Interviewer: This site asks a binder to handle opposite charges and greasy side chains on one helical surface, alongside a loop containing prolines. The target is a DUF1488 family protein from an unclassified Caballeronia, and the binder is a nanobody.

The target sequence is: MELPINQPPLRLTKRGVEFSVMRNNQSIACVMKIEALQQFFWLEPSAADQRILRCFLDGRARIFAVAERKTPICSDNSILLTAKDFRRH

The starting nanobody is: QVQLVESGGGLVQAGGSLRLSCAASGIEIKYADMAWYRQDPGKQRALVARIDINGKTAYDDSVKGRFTISRDNAKNTVHLQMNSLKPEDTAVYYCNAYDYLDSKQYWGQGTQVTVSS

This is the structural model for those sequences.
Amino acid sequence: MELPINQPPLRLTKRGVEFSVMRNNQSIACVMKIEALQQFFWLEPSAADQRILRCFLDGRARIFAVAERKTPICSDNSILLTAKDFRRH
Amino acid sequence: QVQLVESGGGLVQAGGSLRLSCAASGIEIKYADMAWYRQDPGKQRALVARIDINGKTAYDDSVKGRFTISRDNAKNTVHLQMNSLKPEDTAVYYCNAYDYLDSKQYWGQGTQVTVSS
Repeated sequence: MELPINQPPLRLTKRGVEFSVMRNNQSIACVMKIEALQQFFWLEPSAADQRILRCFLDGRARIFAVAERKTPICSDNSILLTAKDFRRH
Repeated sequence: QVQLVESGGGLVQAGGSLRLSCAASGIEIKYADMAWYRQDPGKQRALVARIDINGKTAYDDSVKGRFTISRDNAKNTVHLQMNSLKPEDTAVYYCNAYDYLDSKQYWGQGTQVTVSS
């Protein structure tokens, strides 16, 4: 049995919140832009890092659902989530 | 200062049940993956049951159908319901947390479970 150290790829960087989704048995790199959190997940301006991560995690069901459906960017096989991805029309 | 405190261990006859509890302070378990591990003398800790931040569970094959992990985020507690206990379940059981907010792993001090035949 493997040791239990779980290293989830959730990181806050200048690009936004970096995370991964599994699609077709492949890990796909994703970035959630901060402005999407601000517009659709009630993140206040100039929030501290842990507040940003709490906001992301509180909204994770919706964020992951969008990421799992979005077409990756061809050049690097990654998914960029912006505010446009959370609008309903 | 994060603290995980296990309780509910003890001596029980084979076929009996125990309910282990883990009370967390200094972290919010709603942002953590939680697990129970066991340790036998002279061995490394082994995963018994895990419940992730979304409530998804996984179990060691030897305990499937007998043990149930659960979490109560409001009370900041995790439980392990241990049914149909066997002498082979005798071990020290540890609560484990992986906190996504600080990317750190935390351990309790352990609780002894002893199952007599």

How do they meet?

Designer: All structures and outcomes here are computed, not measured. Numbering is sequential along each chain, without an antibody scheme. In the binder's CDR1, Glu28 and Lys30 form salt bridges with target Arg54 and Asp58, respectively, and Tyr31 lies against the same helix. In CDR2, Ile53 and Asn54 engage target Arg60. In CDR3, Tyr98 meets target Pro8, and Leu101 covers target Leu53 and Arg54. Framework Tyr37 rests on target Pro4.

Interviewer: What does Y31W do in CDR1?

Designer: It is predicted to bind much worse. Tyr31 rests against target Arg54, Leu57 and Asp58 and hydrogen-bonds to that aspartate. Tryptophan is bulkier and lacks the hydroxyl. Either could matter, but the model offers no reliable pose to inspect.

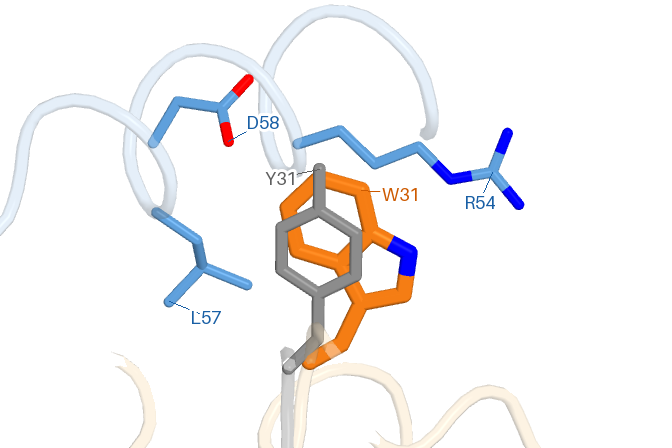
Y31W is shown with the old side chain in gray, the new in orange, and target Arg54, Leu57 and Asp58 in blue. Throughout, dashed lines are the polar contacts of just the one model drawn; the text counts only contacts that most of the models share.

Interviewer: And Y98E, in CDR3?

Designer: Predicted binding is about unchanged, and the parent stays. The ring's contact with target Pro8 gives way to a glutamate grazing target Gln7, and the binder shifts. That ring seems dispensable in this parent.

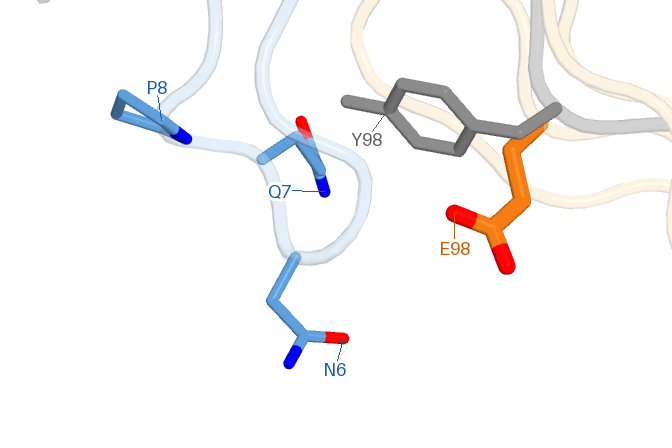
Y98E is shown beside target Asn6, Gln7 and Pro8.

Interviewer: What about Y31S+L101V, across CDR1 and CDR3?

Designer: The calculation strongly disfavors it. Both edits shrink side chains that cover the target helix from Leu53 to Asp58, and no dependable pose emerges. Lost packing is a plausible cause, though neither edit can be singled out.

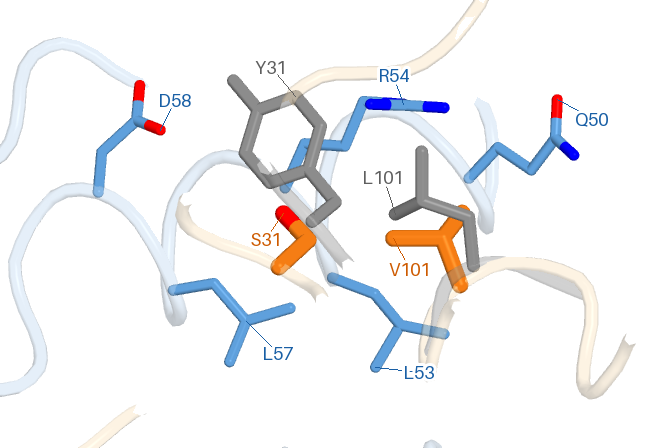
Y31S+L101V is shown with target Gln50, Leu53, Arg54, Leu57 and Asp58.

Interviewer: How does N54S+Y98Q+Y100H fare, in CDR2 and CDR3?

Designer: It is predicted to bind much worse. Binder position 54 trades its hydrogen bond to target Arg60 for contact with Phe64, and binder Gln98 has no lasting partner. His100 settles against target Leu10, which the tyrosine only brushes. The pose moves, bringing binder Asp61 onto target Met1, but the new contacts apparently fail to repay the losses.

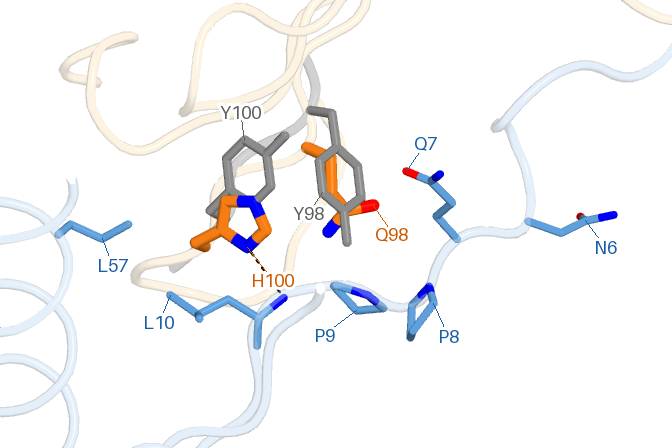
Y98Q and Y100H are shown with target Asn6 through Leu10 and Leu57.

Interviewer: What happens with Y100E alone?

Designer: This design is strongly disfavored. In the parent, Tyr100 only skims target Pro8, Leu10 and Leu57, so its contacts hardly explain so large an effect. A carboxylate may be costly among those nonpolar groups, but there is no trustworthy pose to confirm it.

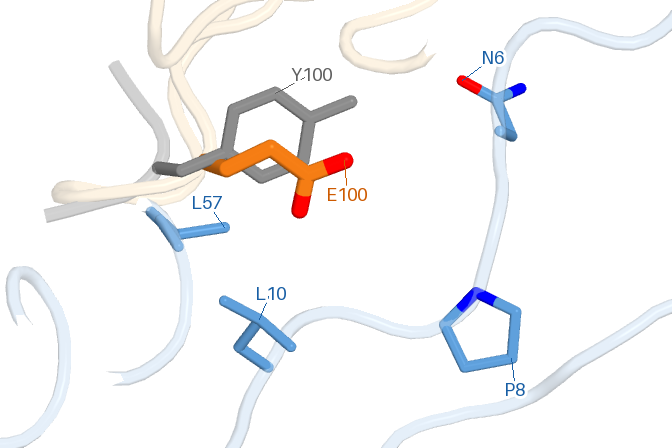
Y100E is shown near target Asn6, Pro8, Leu10 and Leu57.

Interviewer: And K30D+D33Y, both in CDR1?

Designer: It is predicted to bind better and becomes the parent. Where Lys30 pairs with target Asp58, Asp30 takes target Arg60 through a salt bridge and a backbone hydrogen bond. Asp33 has no steady partner, whereas Tyr33 lies against target Gln7 and Pro8, and aromatic rings generally suit proline.

Elsewhere, binder Tyr98 gains target Gln7, binder Tyr100 hydrogen-bonds to the backbone of target Pro8, and framework Trp107 reaches target Leu3. Binder Asn54 loses its bond to target Arg60. The gain belongs to the two edits jointly.

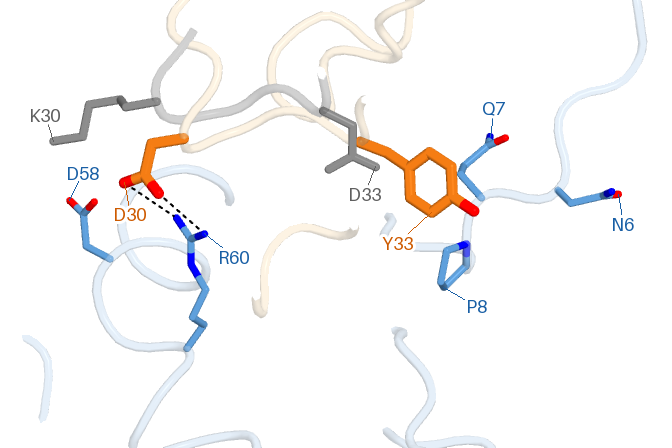
K30D+D33Y is shown with target Asn6, Gln7, Pro8, Asp58 and Arg60.

Interviewer: On that parent, what does Y100Q+L101W do in CDR3?

Designer: Predicted binding is much worse. The edits remove the tyrosine that lies on target Gln7 and Leu10 and bonds to Pro8, and put a large ring where leucine fits against target Gln50, Leu53 and Arg54. The model cannot place this binder reliably, so lost contacts and crowding both remain possible causes.

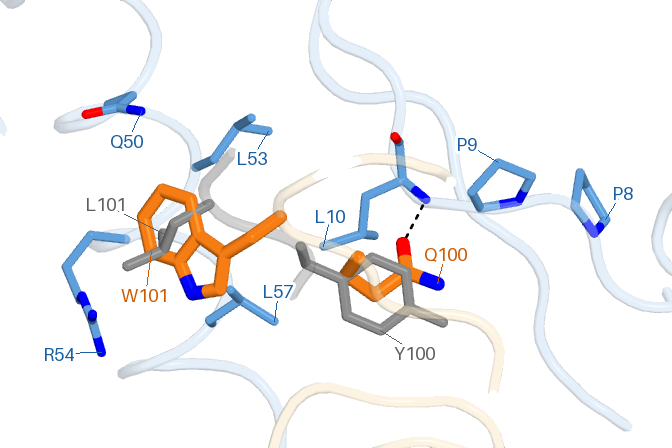
Y100Q+L101W is shown with target Pro8 through Leu10, Gln50, Leu53, Arg54 and Leu57.

Interviewer: What about N54G in CDR2?

Designer: The calculation strongly disfavors it. Asn54 now only grazes target Arg60 and Phe64, and glycine still brushes the latter, while binder Tyr100 loses target Gln7. These small changes explain little. Perhaps glycine makes CDR2 too flexible.

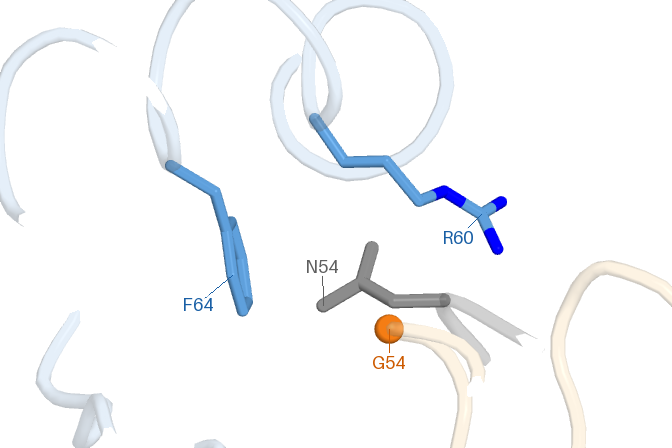
N54G is shown beside target Arg60 and Phe64.

Interviewer: And next door, I53S?

Designer: It is predicted to bind much worse. The backbone hydrogen bond to target Arg60 survives, but serine loses isoleucine's packing against that residue. Binder Tyr33 also loses target Pro8, and binder Tyr98 and Tyr100 lose target Gln7. Nonpolar bulk here may help seat the whole interface.

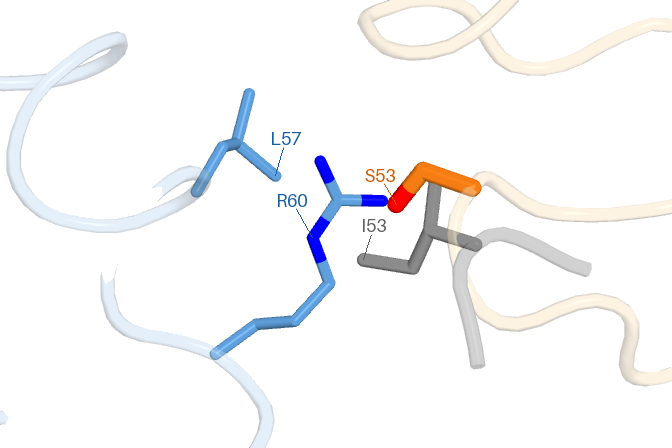
I53S is shown with target Leu57 and Arg60.

Interviewer: How does Y98N+Y100D come out in CDR3?

Designer: It is heavily disfavored. Between them, the parent's two tyrosines cover target Ile5, Gln7 and Leu10 and bond to the backbone of Pro8. Short polar replacements probably cannot cover that loop, although no credible pose is available and their effects cannot be separated.

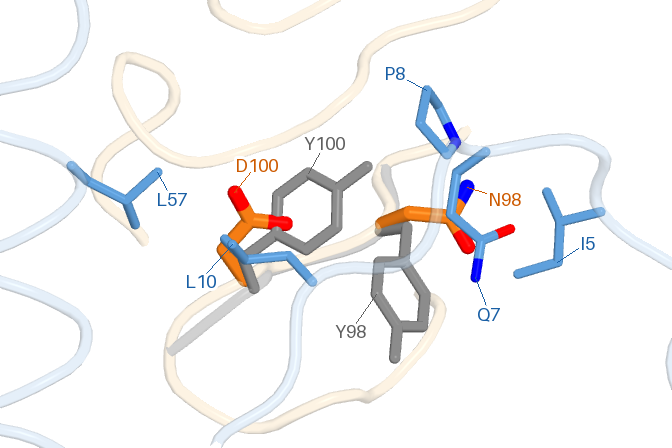
Y98N+Y100D is laid onto the parent's pose, with target Ile5, Gln7, Pro8, Leu10 and Leu57.

Interviewer: What does D30K+A32S+Y33D do in CDR1?

Designer: It is predicted to bind worse. Lys30 gives up the salt bridge and merely brushes target Asp58 and Arg60, while Asp33 only skims target Ile5 and Gln7. Binder position 32 has no steady contact either way. In the shifted pose, binder Arg50, Ile53 and Asn54 gain target Pro4, Leu57 and Arg60, respectively, but binder Tyr100 loses target Gln7 and Pro8. This supports keeping Asp30 and Tyr33 together, though A32S may contribute.

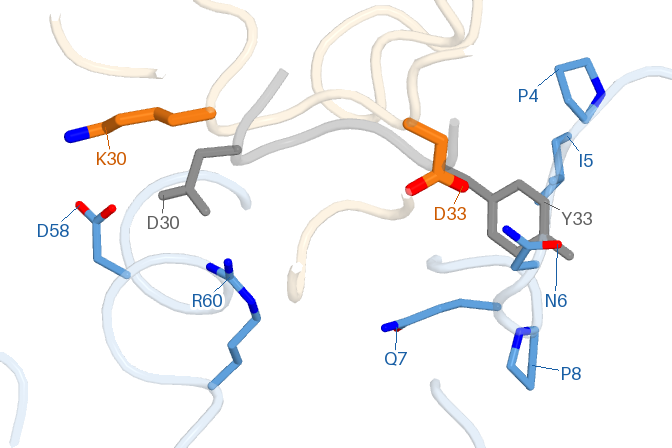
D30K and Y33D are shown with target Pro4 through Pro8, Asp58 and Arg60.

Interviewer: And D30E by itself?

Designer: The calculation strongly disfavors it. The charge is the same, yet the salt bridge and backbone hydrogen bond to target Arg60 disappear, and the carboxylate ends up near target Asp58. One extra methylene appears to exchange attraction for repulsion.

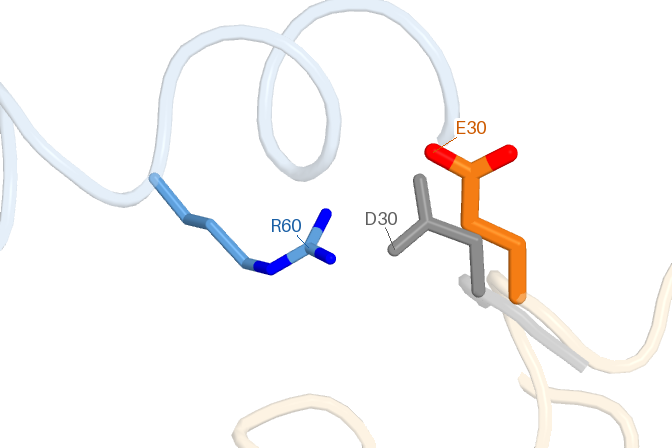
D30E is shown beside target Arg60.

Interviewer: What about L101I in CDR3?

Designer: This design is favored and becomes the parent. Isoleucine keeps leucine's packing against target Gln50, Leu53 and Arg54, although a backbone hydrogen bond to Gln50 goes. The contacts do not explain the gain. Branching nearer the backbone may suit the local shape.

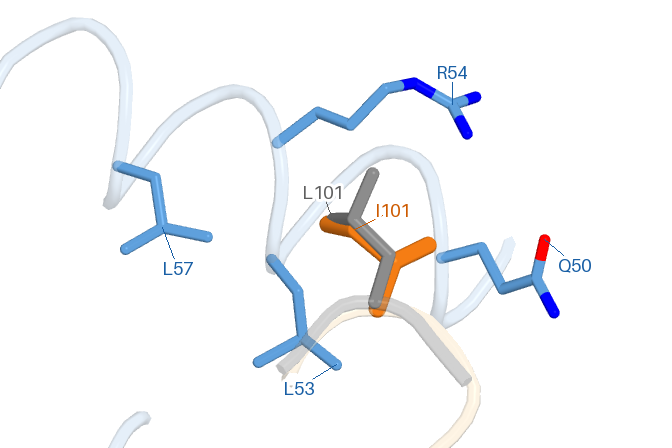
L101I is shown with target Gln50, Leu53, Arg54 and Leu57.

Interviewer: How does R50T+K56R+K104Q fare, across CDR2 and CDR3?

Designer: It is predicted to bind better, and all three edits carry forward. None of the old side chains holds the target steadily, and of the new ones only Arg56 even grazes it, at Met22. Binder Gln105 gains contact with target Ile5. The benefit may be indirect, perhaps through reduced positive charge, and no single edit can claim it.

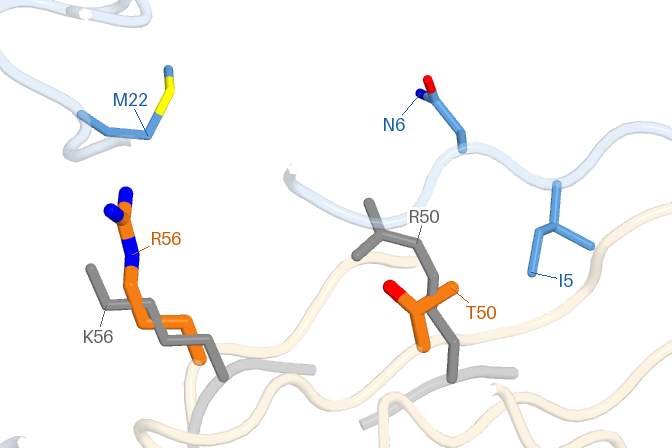
R50T and K56R are shown with target Ile5, Asn6 and Met22.

Interviewer: What happens with Y31I+Y100I+I101T, in CDR1 and CDR3?

Designer: Predicted binding is much worse, with no convincing pose. Isoleucines offer neither rings nor hydroxyls where the parent's tyrosines bond to target Asp58 and Pro8. Threonine is smaller and more polar than Ile101, which in this parent also reaches target Leu57. Any of these changes could contribute.

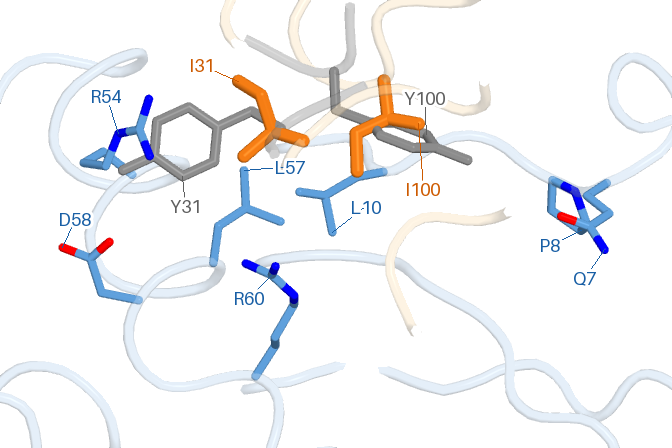
Y31I and Y100I are shown with target Gln7, Pro8, Leu10, Arg54, Leu57, Asp58 and Arg60.

Interviewer: And I101G?

Designer: It is strongly disfavored. Ile101 covers target Gln50, Leu53, Arg54 and Leu57, while glycine scarcely reaches Gln50. The binder shifts: its Tyr33 and Tyr98 leave target Gln7 and gain Pro9 and Pro8, respectively, and its Ile53 packs against target Leu57 instead of Arg60. The missing side chain seems to help keep the surfaces aligned.

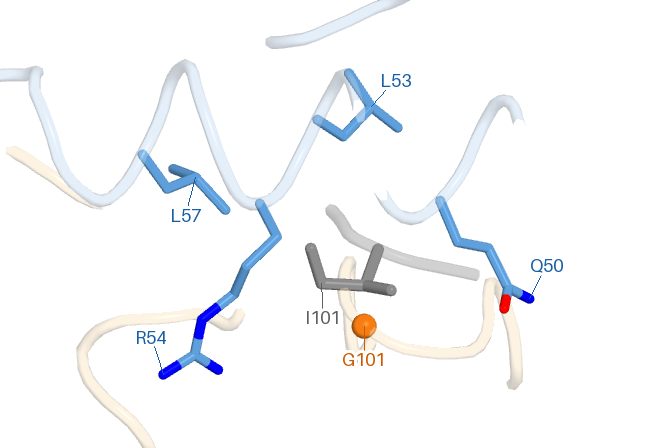
I101G is shown with target Gln50, Leu53, Arg54 and Leu57.

Interviewer: What does I101V do?

Designer: It is predicted to bind worse. Valine retains target Gln50 and Arg54 but loses Leu53 and Leu57, and binder Ile53 loses target Phe64. Valine branches as isoleucine does, so branching alone seems insufficient without the length to reach the target's leucines.

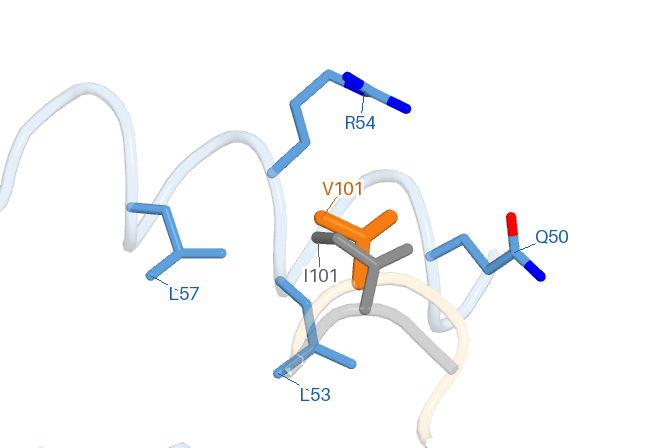
I101V is shown with target Gln50, Leu53, Arg54 and Leu57.

Interviewer: And I53R in CDR2?

Designer: The calculation strongly disfavors it. Ile53 lies against target Arg60 and Phe64, with a backbone hydrogen bond to the former. A long, positive replacement could repel that arginine or crowd the site, though the pose is too uncertain to tell.

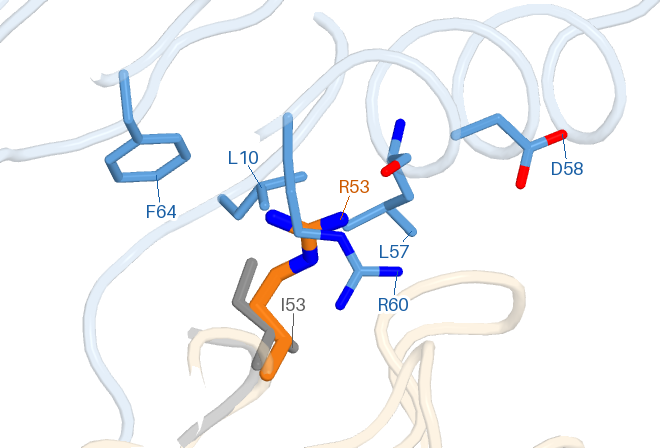
I53R is laid onto the parent's pose, with target Leu10, Leu57, Asp58, Arg60 and Phe64.

Interviewer: Which design comes out best overall?

Designer: The one carrying K30D+D33Y+R50T+K56R+L101I+K104Q. It is predicted to bind much better than the start, and its interface is modelled with confidence.

Its sequence is: QVQLVESGGGLVQAGGSLRLSCAASGIEIDYAYMAWYRQDPGKQRALVATIDINGRTAYDDSVKGRFTISRDNAKNTVHLQMNSLKPEDTAVYYCNAYDYIDSQQYWGQGTQVTVSS

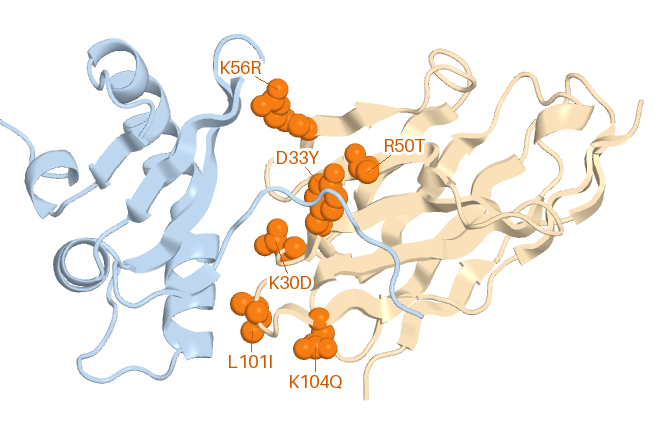
The whole final complex is shown with the target in pale blue, the binder in pale orange, and side chains that differ from the start as orange spheres.

Interviewer: So what does this target want from a binder?

Designer: On the helical surface, the predictions favor a short acid at binder position 30 for target Arg60, and tyrosine at 31 for packing and a hydrogen bond to target Asp58. They favor isoleucine at binder 53, against target Arg60 and Phe64, and at binder 101, reaching target Leu53 and Leu57.

Along the target's loop from Ile5 to Leu10, they favor binder tyrosines at 33, 98 and 100, with the clearest evidence for 100 and the weakest for 98. Binder Gln105 adds contact with target Ile5, and framework Arg45 and Trp107 with target Leu3.

In the binder, the predictions argue against glutamate at 30 or 100, tryptophan at 31, serine or arginine at 53, glycine at 54, and shrinking 101. They suggest that reach matters as well as chemical class, since a single carbon added at 30 or removed at 101 weakens predicted binding.